# Computed effects of changes to a nanobody on the face of a bacterial nucleotidyltransferase domain

A tryptophan held in a strand is the most distinctive residue of the site described here. It offers a broad aromatic surface and, like its strand neighbours, a backbone able to form hydrogen bonds. The target is a polymerase beta nucleotidyltransferase domain-containing protein from Bacteria, and the binder is a nanobody, a single antibody domain of 124 residues. Everything said here about binding, structures and outcomes alike, was computed rather than measured, and whether any of these designs really binds is unknown.

Target sequence: MPARLNSLICRLAELPYVDKIILFGSRARGDAQPRSDIDLAVFAPGATSQQWVQLVDLVQEAPTLLAIDLIWYEEAGEELKTKIRQEGKVLYDRSESGAESRKS

Starting nanobody: QVQLQESGGGLVQAGGSLKLSCTASGLTSSIKDMGWFRQIARKKREFVASINLRDGSTNYLDSVKGRFIISRDDAKNTLYLQMNSLKPEDTAVYYCAALEVDRSGGSGIAPVYWGQGTQVTVSS

A model of the two together, with the target as the first chain:
């Protein structure tokens, strides 16, 4: 995975309305070529339109050399959702990030 | 292809008013929301105001609420931002934005279209 993509994923994960980020498509299947697009699905069920716009702006400003095909998971049809679930690789999941709600 | 062009920026004294316009071409029925964002030098663009094109509901950044009014003229495909009681902190480049959500295909691609920006400078 390109190092500049990792920094973008970290920035997106800081957004409180982002629940999960999944890599799918040829890079998730393992048949990508070096110049293949990066297919990302973002799970953001509570995101408002203005929050999605801010997310898109962040992705467009990212210093990646590859085109990023960005999918708002909740706006995808069921066929695409099934493809993402079946072939996707989880890059970030808020439920697995270690919620900090408990203190000793 | 959606194209957005802002106008109406300029220099104004604190307490003054400006009205920004955003003319749009190539809008489709798939455009869900339009809005205004602003950028202070070297910072991220911040949300200012939006209007939902289906139900007309509006949202505002808290610091502009009660001073700024977003509106739309459907016949002219023009979005407005009336800015009253302007403060030096409102100095920024203001951008018009449109969010498209393609309901027919379920593609999940929700592209955002931006204008080129218009400068607003509020002097003390």
């Amino acid at each position: 995975m390109p190092a500049r993509l990792n920094s973008l994923i970290c920035r997106l994960a800081e957004l409180p309305y982002v629940d999960k980020i999944i890599l799918f498509g040829s890079r998730a299947r393992g048949d990508a070529q070096p110049r293949s697009d990066i297919d990302l699905a973002v799970f953001a069920p509570g995101a408002t339109s203005q929050q999605w716009v801010q997310l898109v702006d962040l992705v467009q400003e990212a210093p990646t050399l590859l085109a990023i095909d960005l999918i708002w998971y909740e706006e995808a049809g069921e066929e695409l959702k099934t493809k993402i679930r079946q072939e996707g690789k989880v890059l970030y999941d808020r439920s697995e990030s270690g919620a900090e709600s408990r203190k000793s | 292809q959606v194209q957005l062009q802002e106008s109406g920026g300029g220099l104004v004294q604190a307490g003054g008013s400006l009205k920004l316009s955003c003319t749009a071409s190539g809008l489709t029925s798939s455009i869900k929301d339009m809005g205004w964002f602003r950028q202070i030098a070297r910072k991220k663009r911040e949300f200012v105001a939006s209007i939902n094109l289906r139900d007309g509901s509006t949202n505002y950044l808290d610091s502009v609420k009660g001073r700024f009014i977003i509106s739309r003229d459907d016949a002219k495909n023009t979005l407005y931002l009336q800015m009253n009681s302007l403060k030096p902190e409102d100095t920024a480049v203001y951008y018009c934005a449109a969010l498209e959500v393609d309901r027919s295909g379920g593609s999940g691609i929700a592209p955002v279209y931006w204008g080129q920006g218009t400068q607003v400078t509020v002097s003390s």

Residues are numbered sequentially along each chain, so nanobody positions do not follow an antibody numbering scheme. The tryptophan is target Trp72. Beside it in the strands lie target Asp69, Leu70 and Ile71, and the adjoining helices add Ser49, Gln50, Trp52, Val53, Val56, Asp57, Gln60, Glu75 and Leu80. The site is therefore mixed, with nonpolar patches bordered by acidic residues.

In the starting model, CDR3 of the binder did most of the work. Binder Gly106 and Gly108 formed backbone–backbone hydrogen bonds with target Gly77 and Trp72. Binder Ala110 packed against target Trp52 and Trp72, and binder Val112 against target Val53 and Val56. In CDR1, binder Asp33 hydrogen-bonded to target Ser49. In the framework, binder Arg45 formed a salt bridge with target Asp57, while Phe37, Phe47 and Trp114 added nonpolar contact. Each round below is compared with the parent, meaning the best design up to that point.

## Round 1: p.Gly106Arg

After p.Gly106Arg, the predicted affinity for the target was lower, and the starting design remained the parent. Binder Gly106, in CDR3, had paired its backbone with that of target Gly77. Arg106 kept no steady contact with the target. The lost hydrogen bond probably explains the decline, as the long, charged side chain found no partner to make up for it.

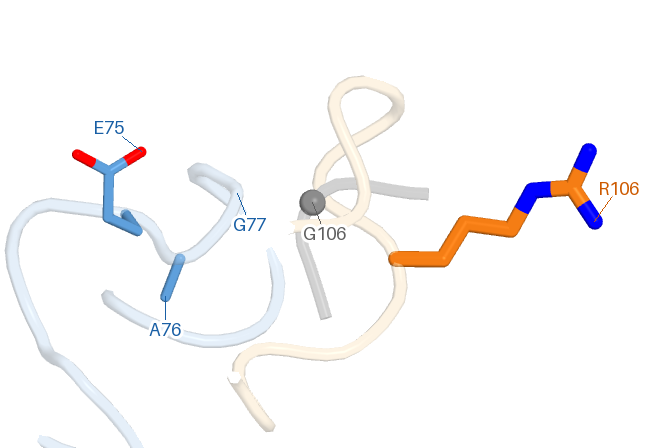
p.Gly106Arg in close-up, with the old side chain in gray, the new one in orange and target residues Glu75, Ala76 and Gly77 in blue. Dashes in these pictures mark polar contacts in a single prediction; the text goes by what most predictions agree on, which may be fewer bonds.

## Round 2: p.Ser50Arg + p.Gly108Pro + p.Ile109Thr

With p.Ser50Arg + p.Gly108Pro + p.Ile109Thr installed, the binder was expected to prove a far inferior binder, so the parent stayed as it was. Ser50, in CDR2, had made only light contact with target Gln50. In CDR3, Gly108 had paired with the backbone of target Trp72, and Ile109 had lightly met target Leu70 and Ile71. The modelling gave no dependable placement for the variant, so its new contacts cannot be read. Proline is limited in backbone hydrogen bonding, which may have hurt at position 108, but the three changes were not separated.

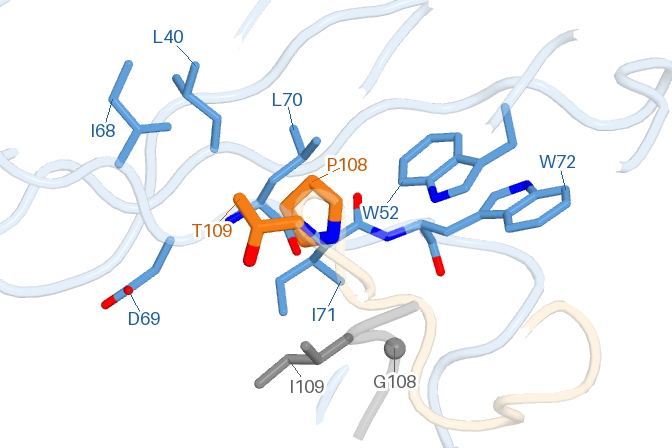
p.Gly108Pro and p.Ile109Thr laid onto the parent's pose, with target residues including Asp69, Leu70, Ile71 and Trp72.

## Round 3: p.Asn59Lys

In the p.Asn59Lys variant, the binder's modelled hold on the target was weaker, and the change was not kept. Residue 59 lies in CDR2, at the margin of the interface. Asparagine lightly touched target Gln50, and so did lysine. The contacts do not explain the loss.

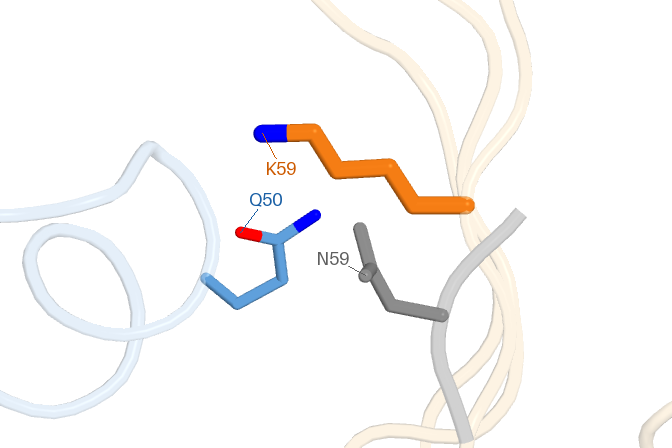
p.Asn59Lys in close-up, with target residue Gln50.

## Round 4: p.Ile109Arg

Introducing p.Ile109Arg gave a predicted improvement in binding, and the variant became the new parent. Ile109, in CDR3, had made slight contact with target Leu70 and Ile71. Arg109 formed a salt bridge with target Asp69. The likely reason is charge: a positive side chain suits an acidic residue that isoleucine could not engage.

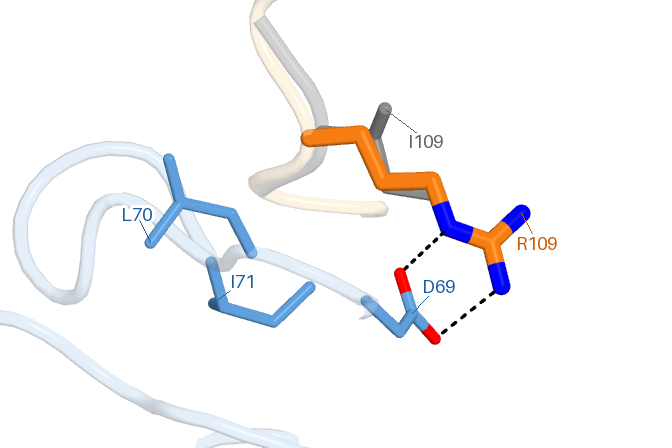
p.Ile109Arg in close-up, with target residues Asp69, Leu70 and Ile71.

## Round 5: p.Ser107Ile

Owing to p.Ser107Ile, the modelled complex weakened, and the Arg109 design stayed the parent. Ser107 sits in CDR3, where it lightly met target Ile71 and Leu80. Ile107 kept those two contacts and added an equally light one to target Ala76. This slightly wider reach did not help, and the contacts leave the decline unexplained.

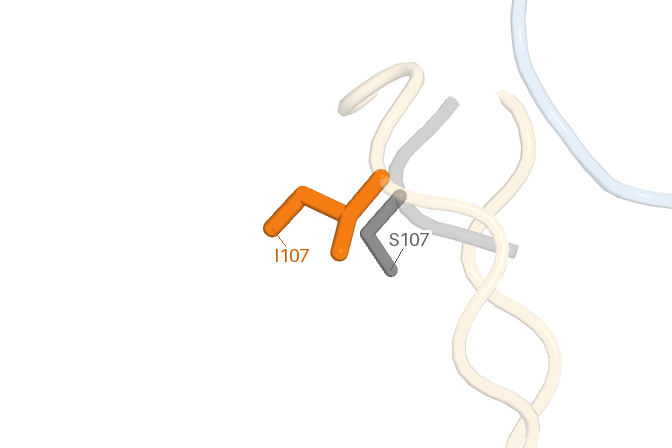
p.Ser107Ile in close-up, with no target residue near enough to be drawn.

## Round 6: p.Ser50Asp + p.Gly106Glu + p.Gly108Ala

Following p.Ser50Asp + p.Gly106Glu + p.Gly108Ala, the binder–target complex showed badly impaired predicted binding, and the parent was retained. Asp50 made light contact with target Ser49 and Gln50, much as Ser50 had with Gln50. In CDR3, both glycines had paired with the target backbone, at Gly77 and Trp72, and both of those hydrogen bonds disappeared. Glu106 had only slight contact with target Leu80, while Ala108 packed against target Ala76. Arg109 also gained packing against target Asp69. Losing two backbone hydrogen bonds probably outweighed these gains, though the share of each change is unknown.

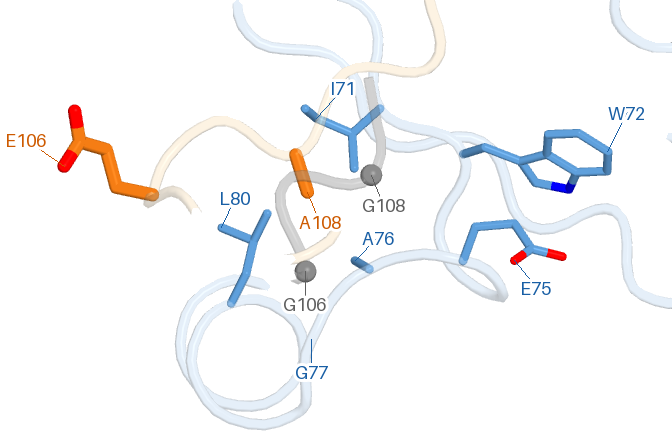
p.Gly106Glu and p.Gly108Ala in close-up, with target residues including Trp72, Glu75, Ala76 and Gly77.

## Round 7: p.Arg109Gly

After p.Arg109Gly, the predicted affinity for the target was far lower, and Arg109 was kept. The parent's arginine held target Asp69 in a salt bridge. Gly109 had only light contact with target Leu70 and Ile71, and the backbone hydrogen bond between binder Gly106 and target Gly77 was lost as well. Glycine has no side chain to answer the acidic charge, which fits the size of the drop.

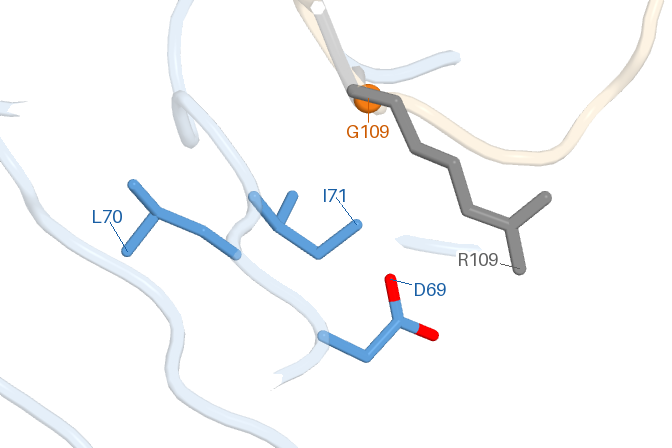
p.Arg109Gly in close-up, with target residues Asp69, Leu70 and Ile71.

## Round 8: p.Arg103Asn

With p.Arg103Asn installed, the binder was predicted to prove a roughly equivalent binder, and the parent was not replaced. Arg103, in CDR3, had formed a salt bridge with target Glu75. Asn103 retained only slight contact there, and binder Phe37 no longer packed against target Gln50. The near-level result suggests that this salt bridge added little to the modelled binding, unlike the one at Asp69.

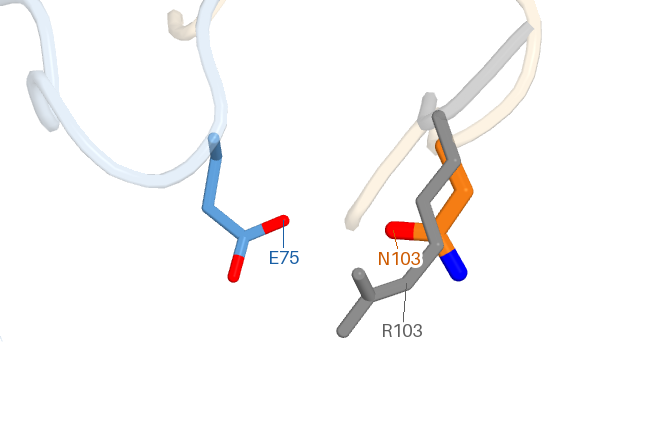
p.Arg103Asn in close-up, with target residue Glu75.

## Round 9: p.Ser107Met

In the p.Ser107Met variant, the binder's hold on the target was weaker by prediction, and Ser107 stayed in the parent. Methionine lightly touched target Ile71, Ala76 and Leu80, the same set that isoleucine had reached. Two larger nonpolar side chains have now lost to serine here. The site may favor something small or polar at this position, although the contacts do not show why.

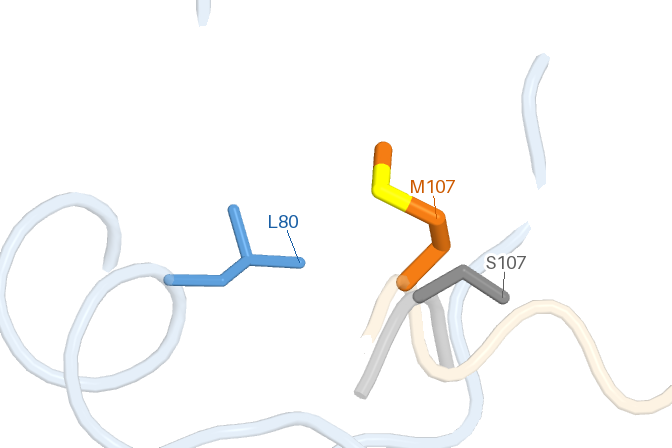
p.Ser107Met in close-up, with target residue Leu80.

## Round 10: p.Val101Phe

Introducing p.Val101Phe brought a predicted decline in binding, and the parent went forward unchanged. Val101, in CDR3, had packed against target Glu75. Phe101 made only light contact with it, and binder Phe37 lost its packing against target Gln50. The bulkier aromatic ring was probably harder to accommodate than compact valine.

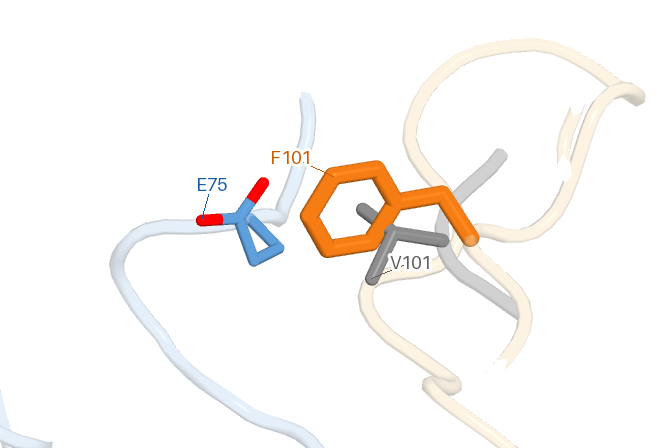
p.Val101Phe in close-up, with target residue Glu75.

## Round 11: p.Pro111Arg

Owing to p.Pro111Arg, the complex strengthened in the predictions, and this variant became the parent. Pro111, in CDR3, had no steady contact with the target, whereas Arg111 lightly met target Val56 and Gln60. Larger shifts occurred elsewhere. Binder Lys32 and Val101 now packed against target Trp72, and binder Leu99 against target Val53. In exchange, binder Arg45 lost its salt bridge with target Asp57, and Ala110 lost its packing and backbone hydrogen bond to target Trp52. The benefit may come more from this resettling than from the arginine's own slight contacts.

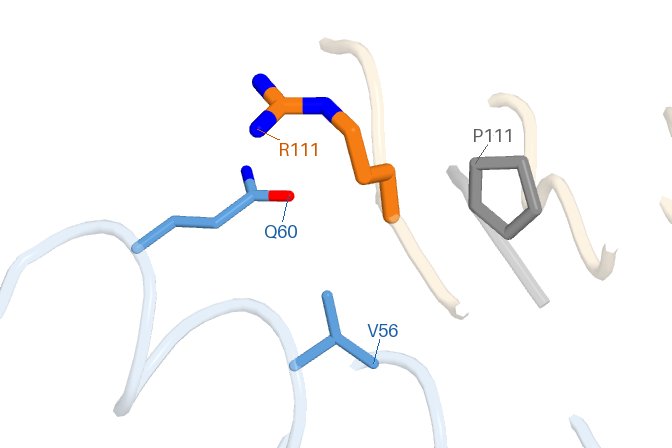
p.Pro111Arg in close-up, with target residues Val56 and Gln60.

## Round 12: p.Gly106Phe + p.Arg109Gly + p.Val112Arg

Following p.Gly106Phe + p.Arg109Gly + p.Val112Arg, the binder–target complex showed badly impaired predicted binding, so the parent held. All three positions are in CDR3. In the parent, Gly106 paired with the backbone of target Gly77, and Arg109 bridged to target Asp69. Val112 packed against target Val53, Val56 and Asp57, with a hydrogen bond from its own backbone to target Gln60. No reliable pose emerged for the variant. Loss of the Arg109 charge probably contributed, given the result of p.Arg109Gly alone, but the other two changes cannot be judged separately.

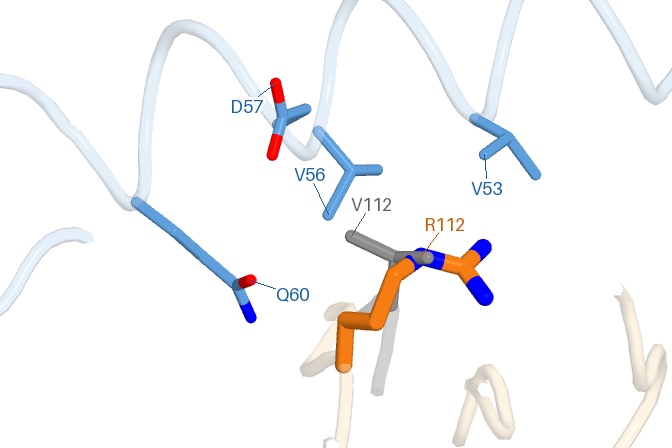
p.Val112Arg in close-up, with target residues Val53, Val56, Asp57 and Gln60.

## Round 13: p.Val112Tyr

After p.Val112Tyr, the computed affinity for the target was much lower, and Val112 was retained. This change stood alone, at the CDR3 valine that packed against target Val53, Val56 and Asp57. The variant could not be placed with confidence, so the fate of those contacts is unclear. Tyrosine is much larger than valine and carries a polar hydroxyl, and its size was probably a poor match for a spot filled by a compact side chain.

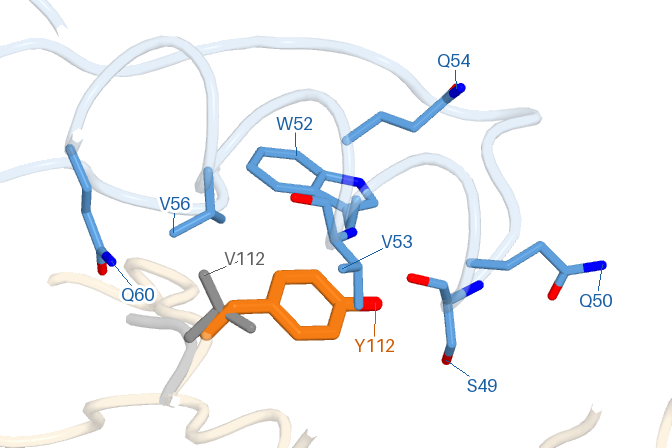
p.Val112Tyr laid onto the parent's pose, with target residues including Val53, Val56 and Gln60.

## Round 14: p.Leu99Trp

With p.Leu99Trp installed, the nanobody was expected to prove a far inferior binder, and the parent kept its leucine. Leu99, in CDR3, packed against target Ser49 and Val53. Trp99 kept both and added target Gln50. Binder Lys44 and Arg109 also gained packing, against target Leu58 and Ile71. In CDR1, however, Lys32 lost its hydrogen bond to target Ser49 and its packing against target Trp72, and Asp33 lost its packing against Ser49. The bulk of tryptophan may have disturbed the neighbouring CDR1 contacts.

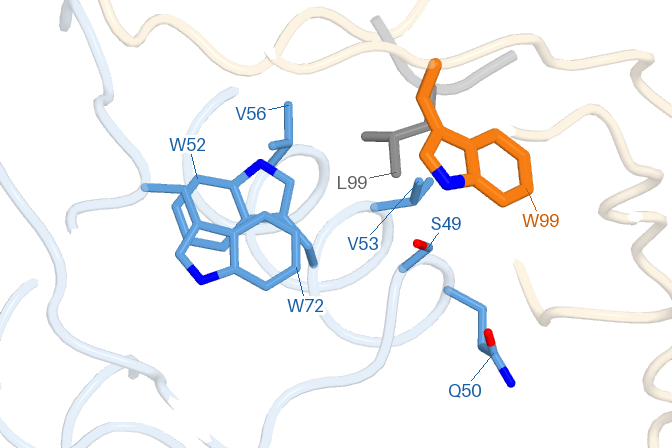
p.Leu99Trp in close-up, with target residues including Ser49, Gln50, Val53 and Trp72.

## Round 15: p.Lys32Asn + p.Gly108Ala + p.Ala110Val

In the p.Lys32Asn + p.Gly108Ala + p.Ala110Val variant, the binder's hold on the target was predicted to be stronger, and all three changes passed into the new parent. In CDR1, Asn32 kept only light contact with target Ser49, giving up the lysine's hydrogen bond and its packing against target Trp72. In CDR3, Ala108 preserved the backbone pairing with target Trp72 and packed against Trp72, Glu75 and Ala76. Val110 preserved the backbone pairing with target Leu70 and packed against Trp52, Val56, Leu70 and Trp72. Binder Val101 lost its packing against Glu75. The added nonpolar surface in CDR3 probably helped, but the changes were never tested apart.

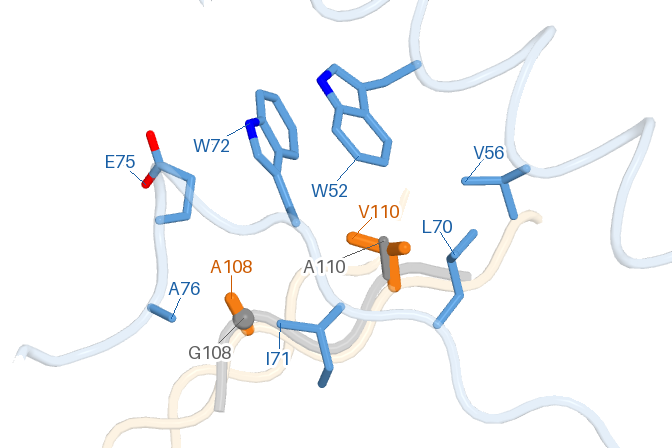
p.Gly108Ala and p.Ala110Val in close-up, with target residues including Trp52, Val56, Leu70 and Trp72.

## Round 16: p.Arg103Asn + p.Ala108Phe + p.Val112Thr

Introducing p.Arg103Asn + p.Ala108Phe + p.Val112Thr brought a sharp predicted decline in binding, and the parent was left intact. Arg103 had bridged to target Glu75, Ala108 had paired and packed with Trp72, and Val112 had packed against Val53 and Val56. The variant yielded no trustworthy pose. Since p.Arg103Asn alone had been nearly neutral in an earlier parent, the trouble more likely lay with one or both of the other changes.

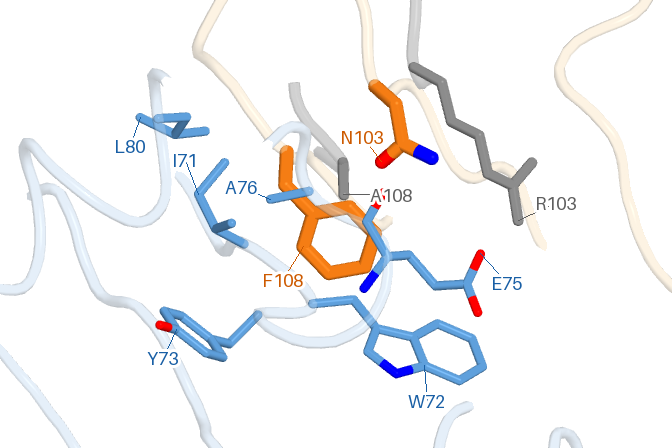
p.Arg103Asn and p.Ala108Phe laid onto the parent's pose, with target residues including Trp72, Glu75 and Ala76.

## Round 17: p.Leu99Lys + p.Ser107Lys + p.Arg111Glu

Owing to p.Leu99Lys + p.Ser107Lys + p.Arg111Glu, the modelled complex weakened greatly, and none of the three was adopted. The binder also settled in a different pose. Lys99 gained hydrogen bonds to target Gln60, Ala62 and Thr64, replacing the leucine's packing against Ser49 and Val53. Lys107 packed against target Ile71, and Glu111 lightly touched target Ala67 where Arg111 had met Val56 and Gln60. The new polar contacts evidently did not make up for the original arrangement in the prediction, and no single change can be blamed.

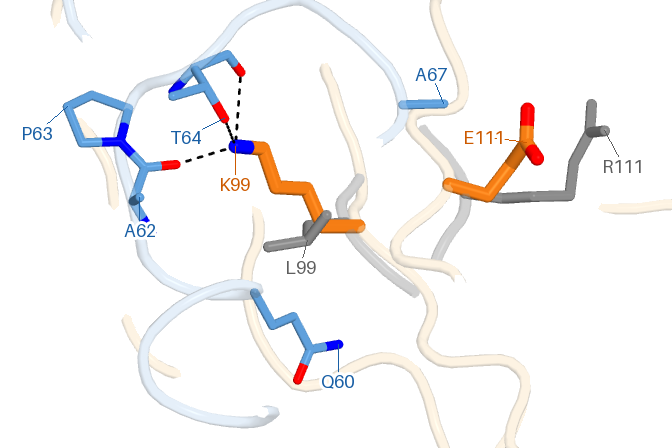
p.Leu99Lys and p.Arg111Glu in the new pose with the old binder laid over it, and target residues including Gln60, Ala62 and Thr64.

## Round 18: p.Arg103Thr + p.Arg109Lys + p.Val110Pro

Following p.Arg103Thr + p.Arg109Lys + p.Val110Pro, the complex showed severely impaired binding in the predictions, and the parent was again kept. It had relied on Arg103 for a salt bridge with target Glu75, on Arg109 for one with Asp69, and on Val110 for backbone pairing with Leu70 and broad nonpolar packing. No pose for the variant could be trusted. Proline's limited backbone hydrogen bonding may have disrupted the pairing at position 110, but lysine and threonine changed at the same time.

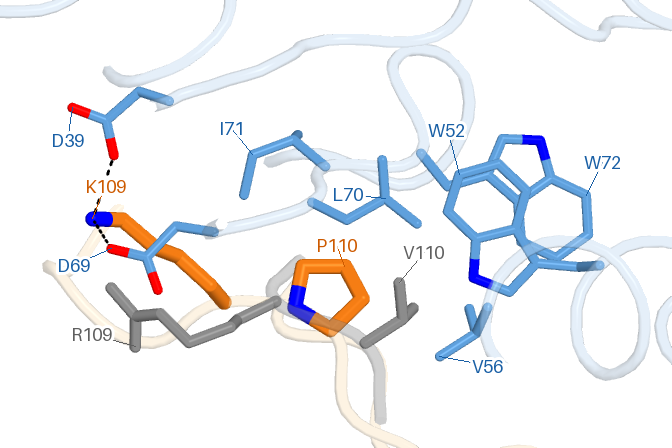
p.Arg109Lys and p.Val110Pro in close-up, with target residues including Trp52, Asp69, Leu70 and Trp72.

## Round 19: p.Gly106His

After p.Gly106His, the predicted affinity for the target was about the same, and Gly106 remained in the parent. His106 kept the backbone–backbone hydrogen bond with target Gly77, which arginine had lost at this position. Keeping that bond probably accounts for the level result, with the imidazole ring adding no contact of note.

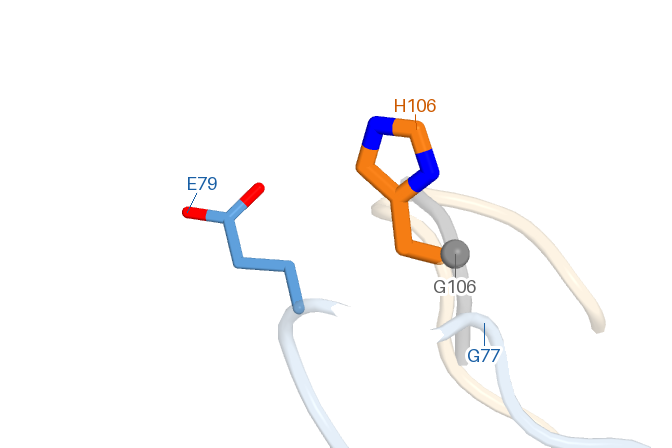
p.Gly106His in close-up, with target residues Gly77 and Glu79.

## The best design

The best design overall was the parent formed by p.Lys32Asn + p.Gly108Ala + p.Ala110Val, which also carried p.Ile109Arg and p.Pro111Arg. Its predicted binding was far better than that of the starting nanobody, and its interface was modelled with confidence.

Best design: QVQLQESGGGLVQAGGSLKLSCTASGLTSSINDMGWFRQIARKKREFVASINLRDGSTNYLDSVKGRFIISRDDAKNTLYLQMNSLKPEDTAVYYCAALEVDRSGGSARVRVYWGQGTQVTVSS

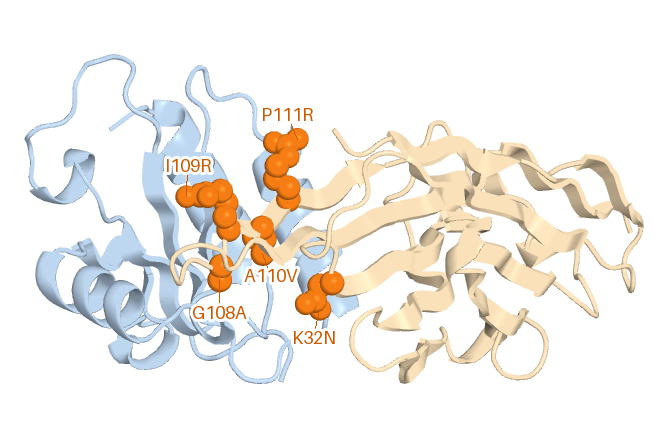
The whole final complex, with the target in pale blue, the binder in pale orange and the side chains that differ from the start as orange spheres.

## What this target wants from a binder

The predictions favor a CDR3 that pairs with the target backbone while setting compact nonpolar side chains against Trp52, Val53, Val56 and Trp72. Binder position 112 is best left as valine: tyrosine alone was far worse, and arginine and threonine appeared only in losing combinations. Valine at 110 and alanine at 108 belonged to an improved design, though their separate effects are unknown and alanine at 108 also featured in a losing set. Proline at either position occurred only in failed combinations.

Position 109 calls for a positive charge facing target Asp69. Arginine beat isoleucine and far outdid glycine, while lysine remains unresolved because it was tried only alongside other changes. Not every salt bridge counts equally, since losing the one between binder Arg103 and target Glu75 made little difference.

Position 106 should preserve its backbone bond to target Gly77, as glycine and histidine did and arginine did not. Serine is favored at 107 over isoleucine or methionine, valine at 101 over phenylalanine, leucine at 99 over tryptophan, and asparagine at 59 over lysine. Arginine at 111 was favored over proline, though its own contacts were slight. The things to avoid, then, are bulky aromatics at 99, 101 and 112, loss of the charge at 109, and changes that break the backbone pairing of CDR3.